Design review of a minibinder against MraZ

This site on MraZ, a transcriptional regulator from Limisphaerales, posed a mixed chemical problem. Nonpolar side chains lay beside exposed backbone groups and charged residues, so an 86-residue binder had to cover greasy surface without leaving polar groups buried and unpaired. All structures and effects on binding described here were computed, and none was measured.

Target sequence, possibly a single domain of the protein: MHTFGVMSNNGSEVYYLLEHRHTVDDKGRVSIPADWRAPEGQETTFFLILWDKGDQPPCLMGLPPSGMQELLRRLQSLSLSDSKAESLQRLLARSAKVTADKVGRIRLPAQLAKAANLGRDVVLKGMVFRFQIWNPEYYAQVEAKDLEQRDESHKLI

Starting binder sequence: GLRELRRDMRALAREFAAAGATEASEALLELAEDYEEVDEGADDEDDEDLDVYQLKANIYWIATLLLVMGQIEPAADLKNFVKSQQ

Folding the sequences together gives this model.
Amino acid sequence: MHTFGVMSNNGSEVYYLLEHRHTVDDKGRVSIPADWRAPEGQETTFFLILWDKGDQPPCLMGLPPSGMQELLRRLQSLSLSDSKAESLQRLLARSAKVTADKVGRIRLPAQLAKAANLGRDVVLKGMVFRFQIWNPEYYAQVEAKDLEQRDESHKLI
Amino acid sequence: GLRELRRDMRALAREFAAAGATEASEALLELAEDYEEVDEGADDEDDEDLDVYQLKANIYWIATLLLVMGQIEPAADLKNFVKSQQ
């Protein structure tokens, strides 16, 4: 099964699965896996956010429009004095809308790609309802750390 | 084209800065910079059209964020700017 859009109750949801390794061309474009694209005749649109939280290296987080709409709804529901509102505003201030071209490539915004230290090679990591775009060396660090902590996570099952 | 749009964006960003709309100004300048080093040689005309489309889409996105943050006037100015580029 290459797409889970057929399995969705609303018929339009895409699930972002697996890891995909791609190159970025000289105009900053990278192919989006076919299973992550909108159905024929519809635009494939994502929002990219710089994700540099915590103790991990930075990456770009990719959201479908429904995921970004949920973040906007959450921001609007917060009190103006809430520190979560300020944090979310800062996160969204470093975001961009990207639309895939006819052959399924998106152009990475140069400032975001630079902030995530993205070079000619990238890893597209599916996270089911969102995805990430990584510098491969950074991704190797994250994967190594996750493997060291996997036994602790298994205790929760 | 793309160069003219970016020049007009920088001009609007300066107007925003002068008016104290700092977030709008910074966002617009950063967006214009994202397209600064486009290779102009044998570029396909379809590629430039897509870049212009993407740039306009992000101006609308900035306007959306400004509205959510309650900055109504700069958001409206951005929407009017994009319409004036048709």
């Amino acid at each position: 099964m290459h797409t889970f859009g057929v399995m969705s109750n609303n018929g339009s949801e895409v699930y972002y699965l697996l890891e995909h390794r791609h190159t970025v061309d000289d105009k900053g474009r990278v192919s989006i896996p076919a299973d992550w694209r909108a159905p024929e005749g519809q635009e494939t649109t994502f929002f990219l956010i710089l994700w540099d939280k915590g103790d991990q290296p930075p990456c770009l987080m990719g959201l479908p429009p429904s995921g970004m709409q949920e973040l906007l709804r959450r921001l609007q529901s917060l009190s103006l004095s809430d520190s979560k509102a300020e944090s979310l505003q800062r996160l969204l201030a470093r975001s961009a809308k990207v639309t895939a071209d006819k052959v399924g490539r998106i152009r990475l915004p140069a400032q975001l790609a630079k902030a995530a230290n993205l070079g000619r090679d990238v890893v597209l990591k599916g996270m089911v309802f969102r995805f990430q775009i990584w510098n491969p060396e950074y991704y190797a660090q994250v994967e190594a750390k996750d493997l060291e902590q996997r036994d602790e996570s298994h205790k929760l099952i | 084209g793309l160069r003219e749009l970016r020049r007009d964006m920088r001009a609007l960003a300066r107007e925003f800065a002068a008016a104290g709309a700092t977030e709008a100004s910074e966002a617009l300048l950063e967006l214009a910079e994202d397209y600064e080093e486009v290779d102009e040689g044998a570029d396909d005309e379809d590629d430039e059209d897509l870049d212009v489309y993407q740039l306009k889409a992000n101006i609308y996105w900035i306007a959306t964020l400004l509205l959510v943050m309650g900055q109504i006037e700069p958001a409206a100015d951005l929407k009017n700017f994009v319409k004036s580029q048709q």

At the start, the binder's third helix placed Trp61 against target Phe47, Met68, Leu72 and Ala96, with a hydrogen bond to Ser95, while binder Asn58 bonded to the backbone of target Lys97. The second helix lay along target Arg107 and Pro109 to Gln111. Each variant was made from the best design so far, called the template, and compared with it. All changes were in the binder.

The first variant combined p.Leu50Phe and p.Asp51Tyr in the third helix, where Leu50 had rested on target Asp101 and Asp51 had grazed Arg107. Swapped into the template, the pair was predicted to boost binding, and both changes were carried forward. Phe50 covered target Ala100 as well as Asp101, while Tyr51 brushed Lys27, Arg29 and Arg107. Binder Asp34 gained a salt bridge to Arg107, and binder Asp47 lost one to Arg29. The rings probably covered more surface, although neither change could be credited separately.

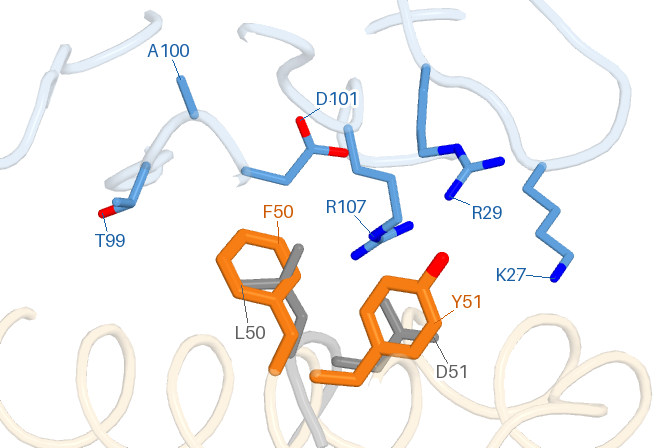
The p.Leu50Phe and p.Asp51Tyr changes, with old side chains in gray, new ones in orange, and target Lys27, Arg29, Thr99, Ala100, Asp101 and Arg107 in blue. In every panel, a dashed line is a polar contact in that particular model; the description keeps to bonds found in a majority of the models.

The next variant paired p.Asp34Ser with p.Asp47Thr. Asp34, in the second helix, had formed a salt bridge with target Arg107, touched Pro109 and bonded to the Ala110 backbone; Asp47, in a loop, had paired with target Lys27. Predicted binding with these changes worsened. Ser34 made only a backbone hydrogen bond to Arg107, and Thr47 had no lasting contact. Removing acids from a basic surface was a plausible cause, but their shares could not be separated.

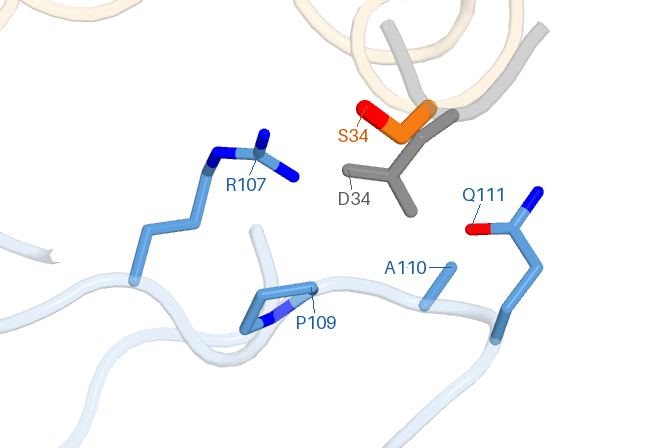
The p.Asp34Ser change beside target Arg107, Pro109, Ala110 and Gln111.

The p.Glu30Ala change shortened a second-helix residue that had leaned on target Gln111. With it in place, modelled binding was about the same as for the template, and it was not kept. Ala30 hardly reached Gln111, suggesting that the original contact contributed little.

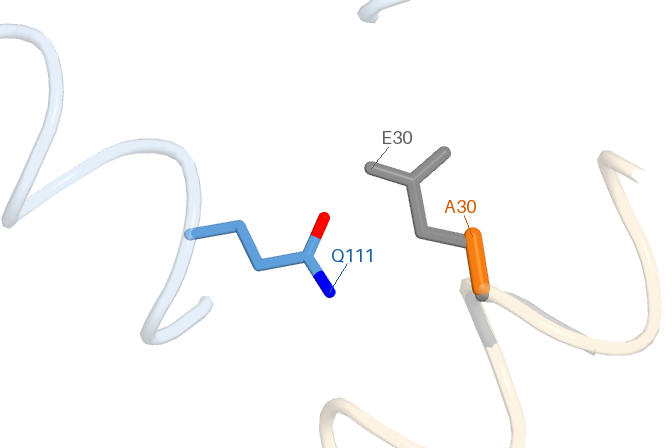
The p.Glu30Ala change beside target Gln111.

The p.Asp34Glu change added a methylene to the acid that had engaged target Arg107, Pro109 and Ala110. On this target it was a probable wash by computation, and the template stood. Glu34 kept the salt bridge and bonded to the backbones of both Ala110 and Gln111. In this background, the longer acid apparently did much the same job.

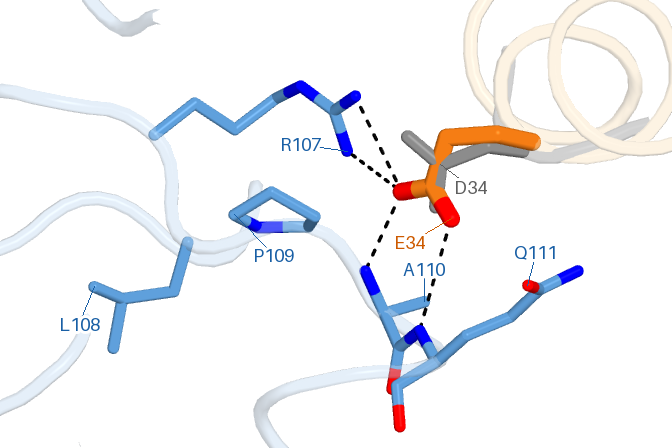
The p.Asp34Glu change beside target Arg107 through Gln111.

In the third helix, p.Gln54Ile replaced an amide that had hydrogen-bonded to the backbone of target Thr99. This variant's affinity was estimated to be higher than the template's, and it became the new template, carrying Phe50, Tyr51 and Ile54. Ile54 packed against Thr99, and binder Glu23 and Ala27 came to rest on target Leu92. A compact nonpolar side chain may have suited the strand surface better than a flexible amide, whose hydrogen bond came at the cost of shedding water.

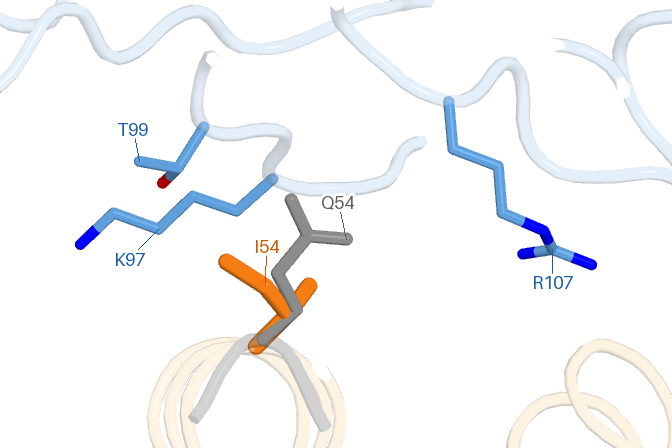
The p.Gln54Ile change beside target Lys97, Thr99 and Arg107.

Another variant joined p.Asp46Glu, at a loop position without a steady partner, to p.Leu65Ile, where the third helix had touched target Leu91 and Leu92. Introduced into the template, these changes were predicted to impair binding. Glu46 formed a salt bridge with target Lys102, but Ile65 reached only Leu92, which lost contact with binder Glu23, Ala27 and Ile62. Branching nearer the backbone may have spoiled the fit at position 65, though that change was not isolated.

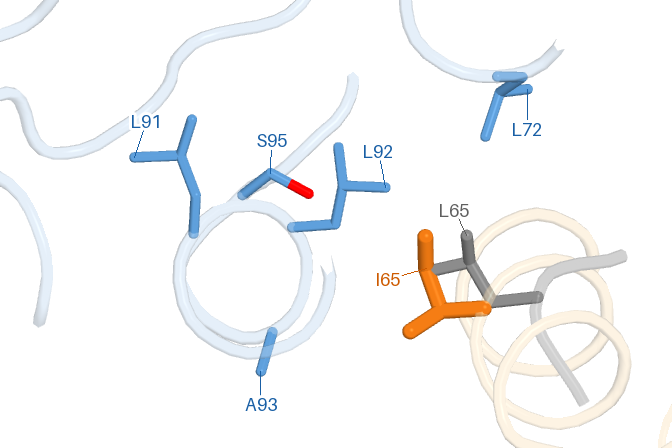
The p.Leu65Ile change among target Leu72, Leu91, Leu92, Ala93 and Ser95.

The p.Ala57Glu change put an acid where the third helix had only skimmed target Lys97. Computed binding with it worsened. Glu57 made a salt bridge to Lys97, while binder Glu23, Ala27 and Ile62 left target Leu92. The ion pair may not have repaid the cost of desolvating its charges.

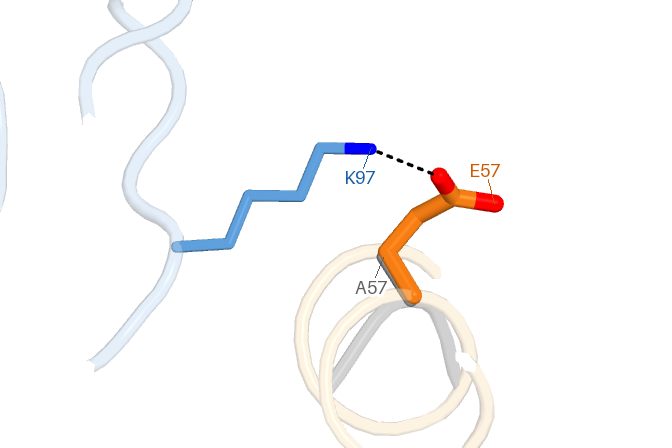
The p.Ala57Glu change beside target Lys97.

The p.Asp47Glu change lengthened a loop acid that had no stable contact in this template. With it in place, predicted binding was weaker. Glu47 formed salt bridges with target Lys27 and Arg29, but binder Tyr35 lost Arg107, and Glu23 and Ala27 again lost Leu92. Ion pairs from a loop, competing with water, probably offered little in return.

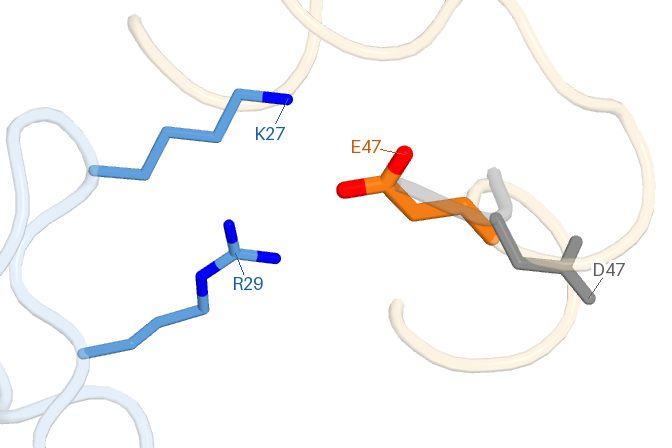
The p.Asp47Glu change beside target Lys27 and Arg29.

The p.Asp34Glu change then returned alongside p.Arg10Tyr. Arg10, in the first helix, had no steady target contact; Asp34 had paired with target Arg107, packed against Pro109 and Ala110, and bonded to the backbones of Ala110 and Gln111. The computed verdict was a probable impairment. Tyr10 found no partner, and Glu34 retained most of the aspartate's contacts but missed the Gln111 backbone. That loss may have mattered, although this variant alone could not assign the cause.

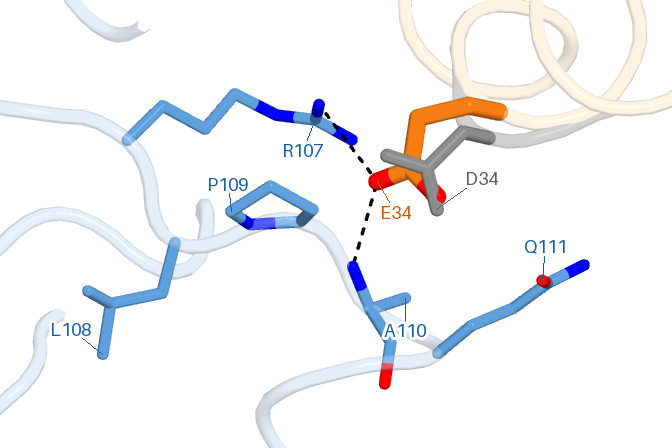
The p.Asp34Glu change, from the variant with p.Arg10Tyr, beside target Arg107 through Gln111.

Next, p.Asp34Glu was made alone, replacing the same aspartate and its links to target Arg107 and Pro109 to Gln111. The variant's affinity was estimated to be far lower than the template's. Glu34 again missed the Gln111 backbone, binder Tyr35 left Arg107, and binder Glu23 and Ala27 left Leu92. Since this change had been neutral before Ile54 arrived, the newer pose may have had less room for a longer acid. The contacts did not explain why the drop was smaller with Tyr10.

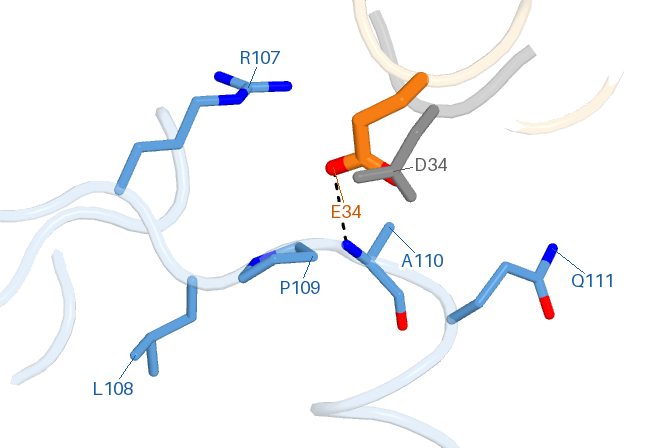
The p.Asp34Glu change alone, beside target Arg107 through Gln111.

A further variant combined p.Asp34Glu, at that same contact with target Arg107 and its neighbours, with p.Asp46Glu at the unengaged loop position. Swapped into the template, the pair was predicted to impair binding severely. Glu46 had no steady partner this time, and Glu34 again lacked the bond to Gln111. The change at position 34 was probably enough to account for the result.

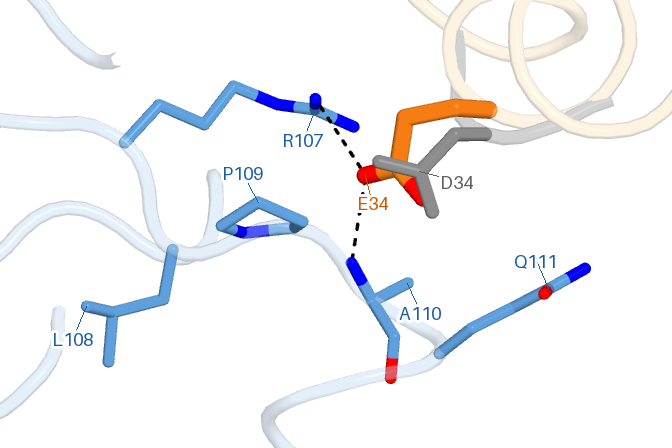
The p.Asp34Glu change, from the variant with p.Asp46Glu, beside target Arg107 through Gln111.

The changes p.Phe50Asp and p.Met69Gln altered both ends of the third helix. Phe50 had covered target Thr99 and Asp101, and Met69 had lain against Leu88, Gln89 and Leu92. Modelled binding worsened sharply. Asp50 held no contact, Gln69 merely brushed Gln89, and the binder shifted on the target. Polar side chains probably served poorly in these packing roles, though the variant could not apportion the loss.

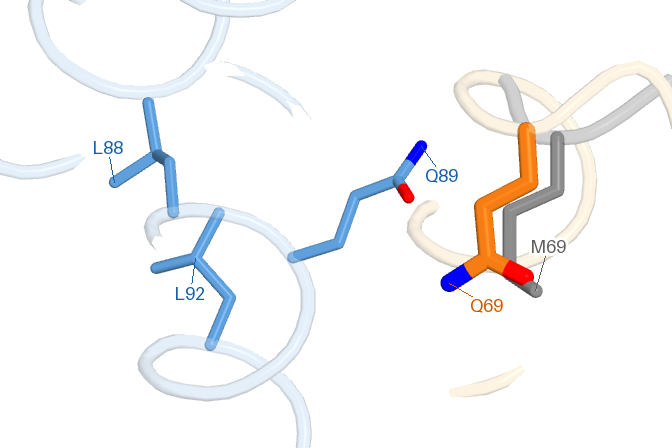
The p.Met69Gln change beside target Leu88, Gln89 and Leu92.

The p.Lys56Ala change trimmed a third-helix residue with no persistent target contact. With it in place, binding was expected to be weaker than for the template. Ala56 made no contact either, so nothing local explained the result. Binder Glu23 and Ala27 left target Leu92 and binder Val68 met Leu75, but that pattern recurred across unrelated changes and may have reflected an easily disturbed modelled pose.

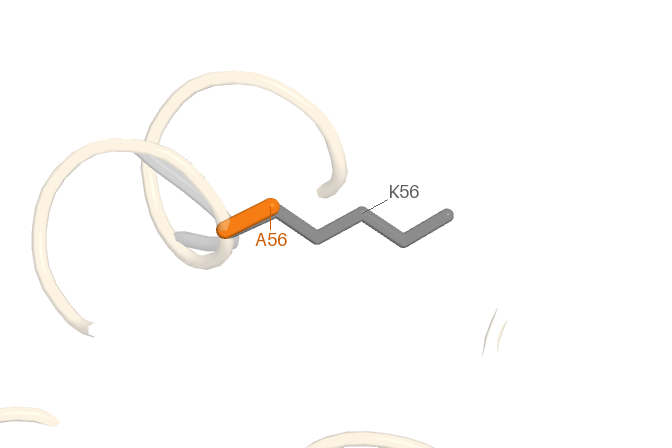
The p.Lys56Ala change, with no target residue near enough to be drawn.

By itself, p.Phe50Asp removed the ring that had covered target Thr99 and Asp101. The prediction was a probable impairment, and a large one. Asp50 had no steady contact, and binder Ile54 lost Thr99, although binder Glu30 gained a salt bridge to target Arg94. Lost packing and repulsion from Asp101 were the likely reasons. The earlier paired variant's drop therefore said little about Met69.

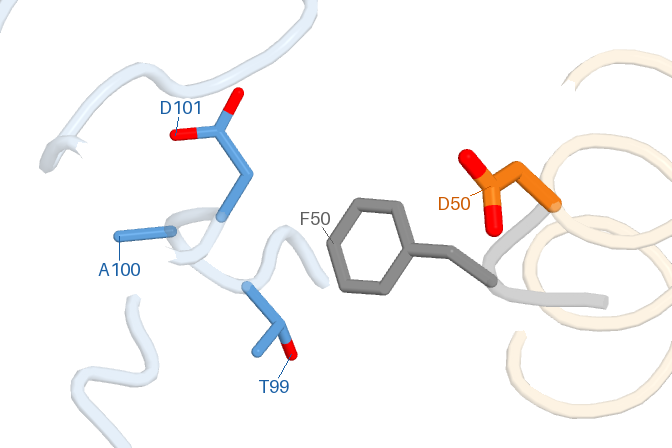
The p.Phe50Asp change beside target Thr99, Ala100 and Asp101.

The p.Glu45Val change replaced a loop acid that had no regular partner on the target. This variant's affinity was estimated to be lower than the template's. Val45 also had none, but the pose moved and binder Asp34 lost its backbone hydrogen bond to target Arg107. An altered loop shape or charge was possible, but the contacts gave no direct explanation.

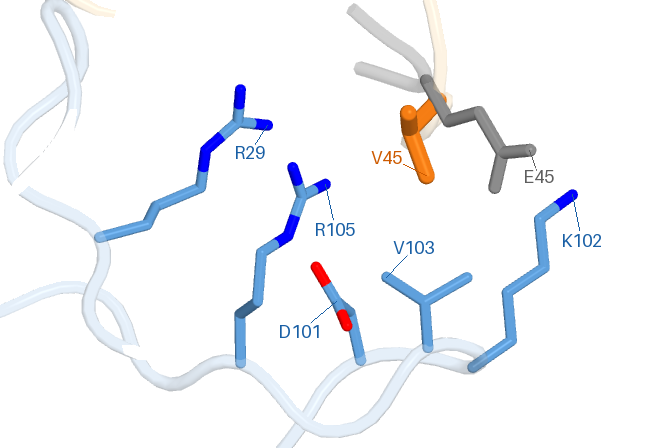
The p.Glu45Val change near target Arg29, Asp101, Lys102, Val103 and Arg105.

Another variant coupled p.Asp47Glu in the loop with p.Lys79Arg in the fourth helix; neither original residue had steadily touched the target. Placed in the template, the changes were predicted to impair binding. Glu47 again paired with target Lys27 and Arg29, while Arg79 stayed unengaged. The result resembled that of p.Asp47Glu alone, suggesting that the arginine offered no rescue.

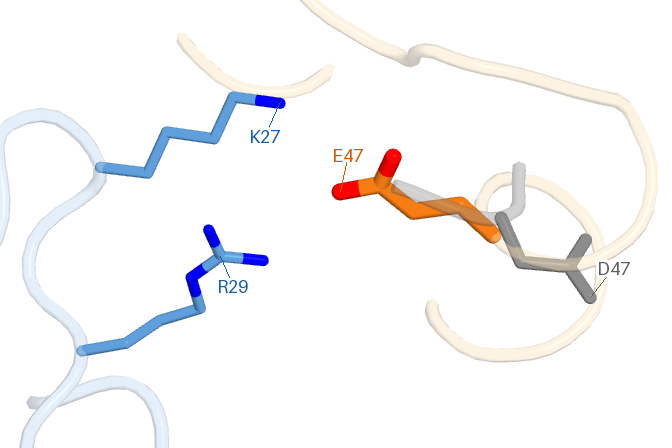
The p.Asp47Glu change, from the variant with p.Lys79Arg, beside target Lys27 and Arg29.

The p.Tyr53Lys change replaced a third-helix ring that had packed against target Glu43 and hydrogen-bonded to it. Predicted binding held, and the template was retained. Lys53 scarcely touched Glu43 despite their opposite charges, and binder Phe50 gained contact with target Ala100. The tyrosine's contribution was probably small, or was offset by that packing.

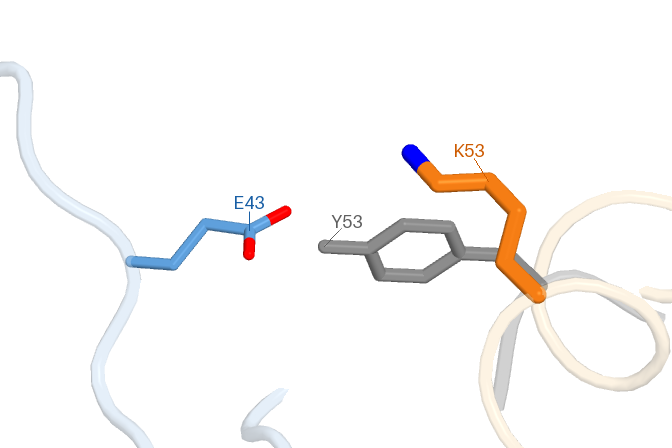
The p.Tyr53Lys change beside target Glu43.

The changes p.Gly41Gln and p.Asp46Glu altered loop positions that had lacked steady target contacts. With both in place, computed binding was far weaker than for the template. Gln41 found no partner, Glu46 only grazed target Lys102, and binder Glu23, Ala27 and Ile62 left target Leu92. Losing glycine's backbone freedom may have strained the loop, but neither change was tested alone.

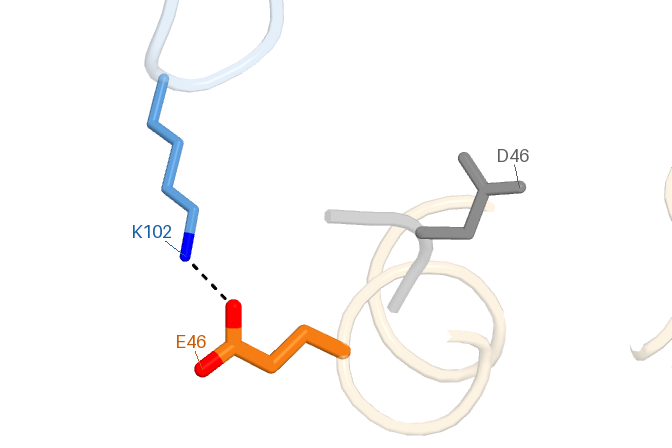
The p.Asp46Glu change near target Lys102, with the old binder overlaid on the new pose.

The best design overall was the template carrying p.Leu50Phe, p.Asp51Tyr and p.Gln54Ile. Its predicted binding was far better than that of the starting design, and its interface was modelled with confidence.

Final binder sequence: GLRELRRDMRALAREFAAAGATEASEALLELAEDYEEVDEGADDEDDEDFYVYILKANIYWIATLLLVMGQIEPAADLKNFVKSQQ

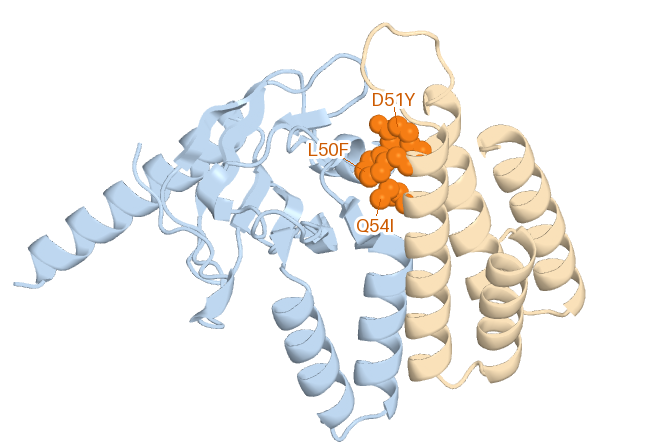
The whole final complex, with the target in pale blue, the binder in pale orange, and side chains that differ from the start as orange spheres.

For this target, the predictions favored nonpolar packing from the binder's third helix: an aromatic ring at position 50 over target Thr99 and Asp101, and isoleucine at 54 on Thr99. Tyr51 lay against target Arg107, although its separate value remained unknown. Binder Trp61, Ile62, Leu65, Val68 and Met69 covered the hydrophobic patch around target Phe47, Met68, Leu72, Leu88, Leu91 and Leu92, and binder Asn58 satisfied the Lys97 backbone. The case for those residues rested mainly on modelled contacts, since none was changed alone. On the second helix, the predictions favored a short acid at 34, able to pair with target Arg107 and reach the backbones of Ala110 and Gln111.

Binder positions 30 and 53 tolerated the substitutions tried. The predictions disfavored aspartate at 50, glutamate at 34 once Ile54 was present, and glutamates at 47 or 57, despite the salt bridges they made. Every variant that altered the loop between positions 41 and 47 also lost predicted affinity, so the results favored leaving that loop alone and preserving close packing over adding ion pairs.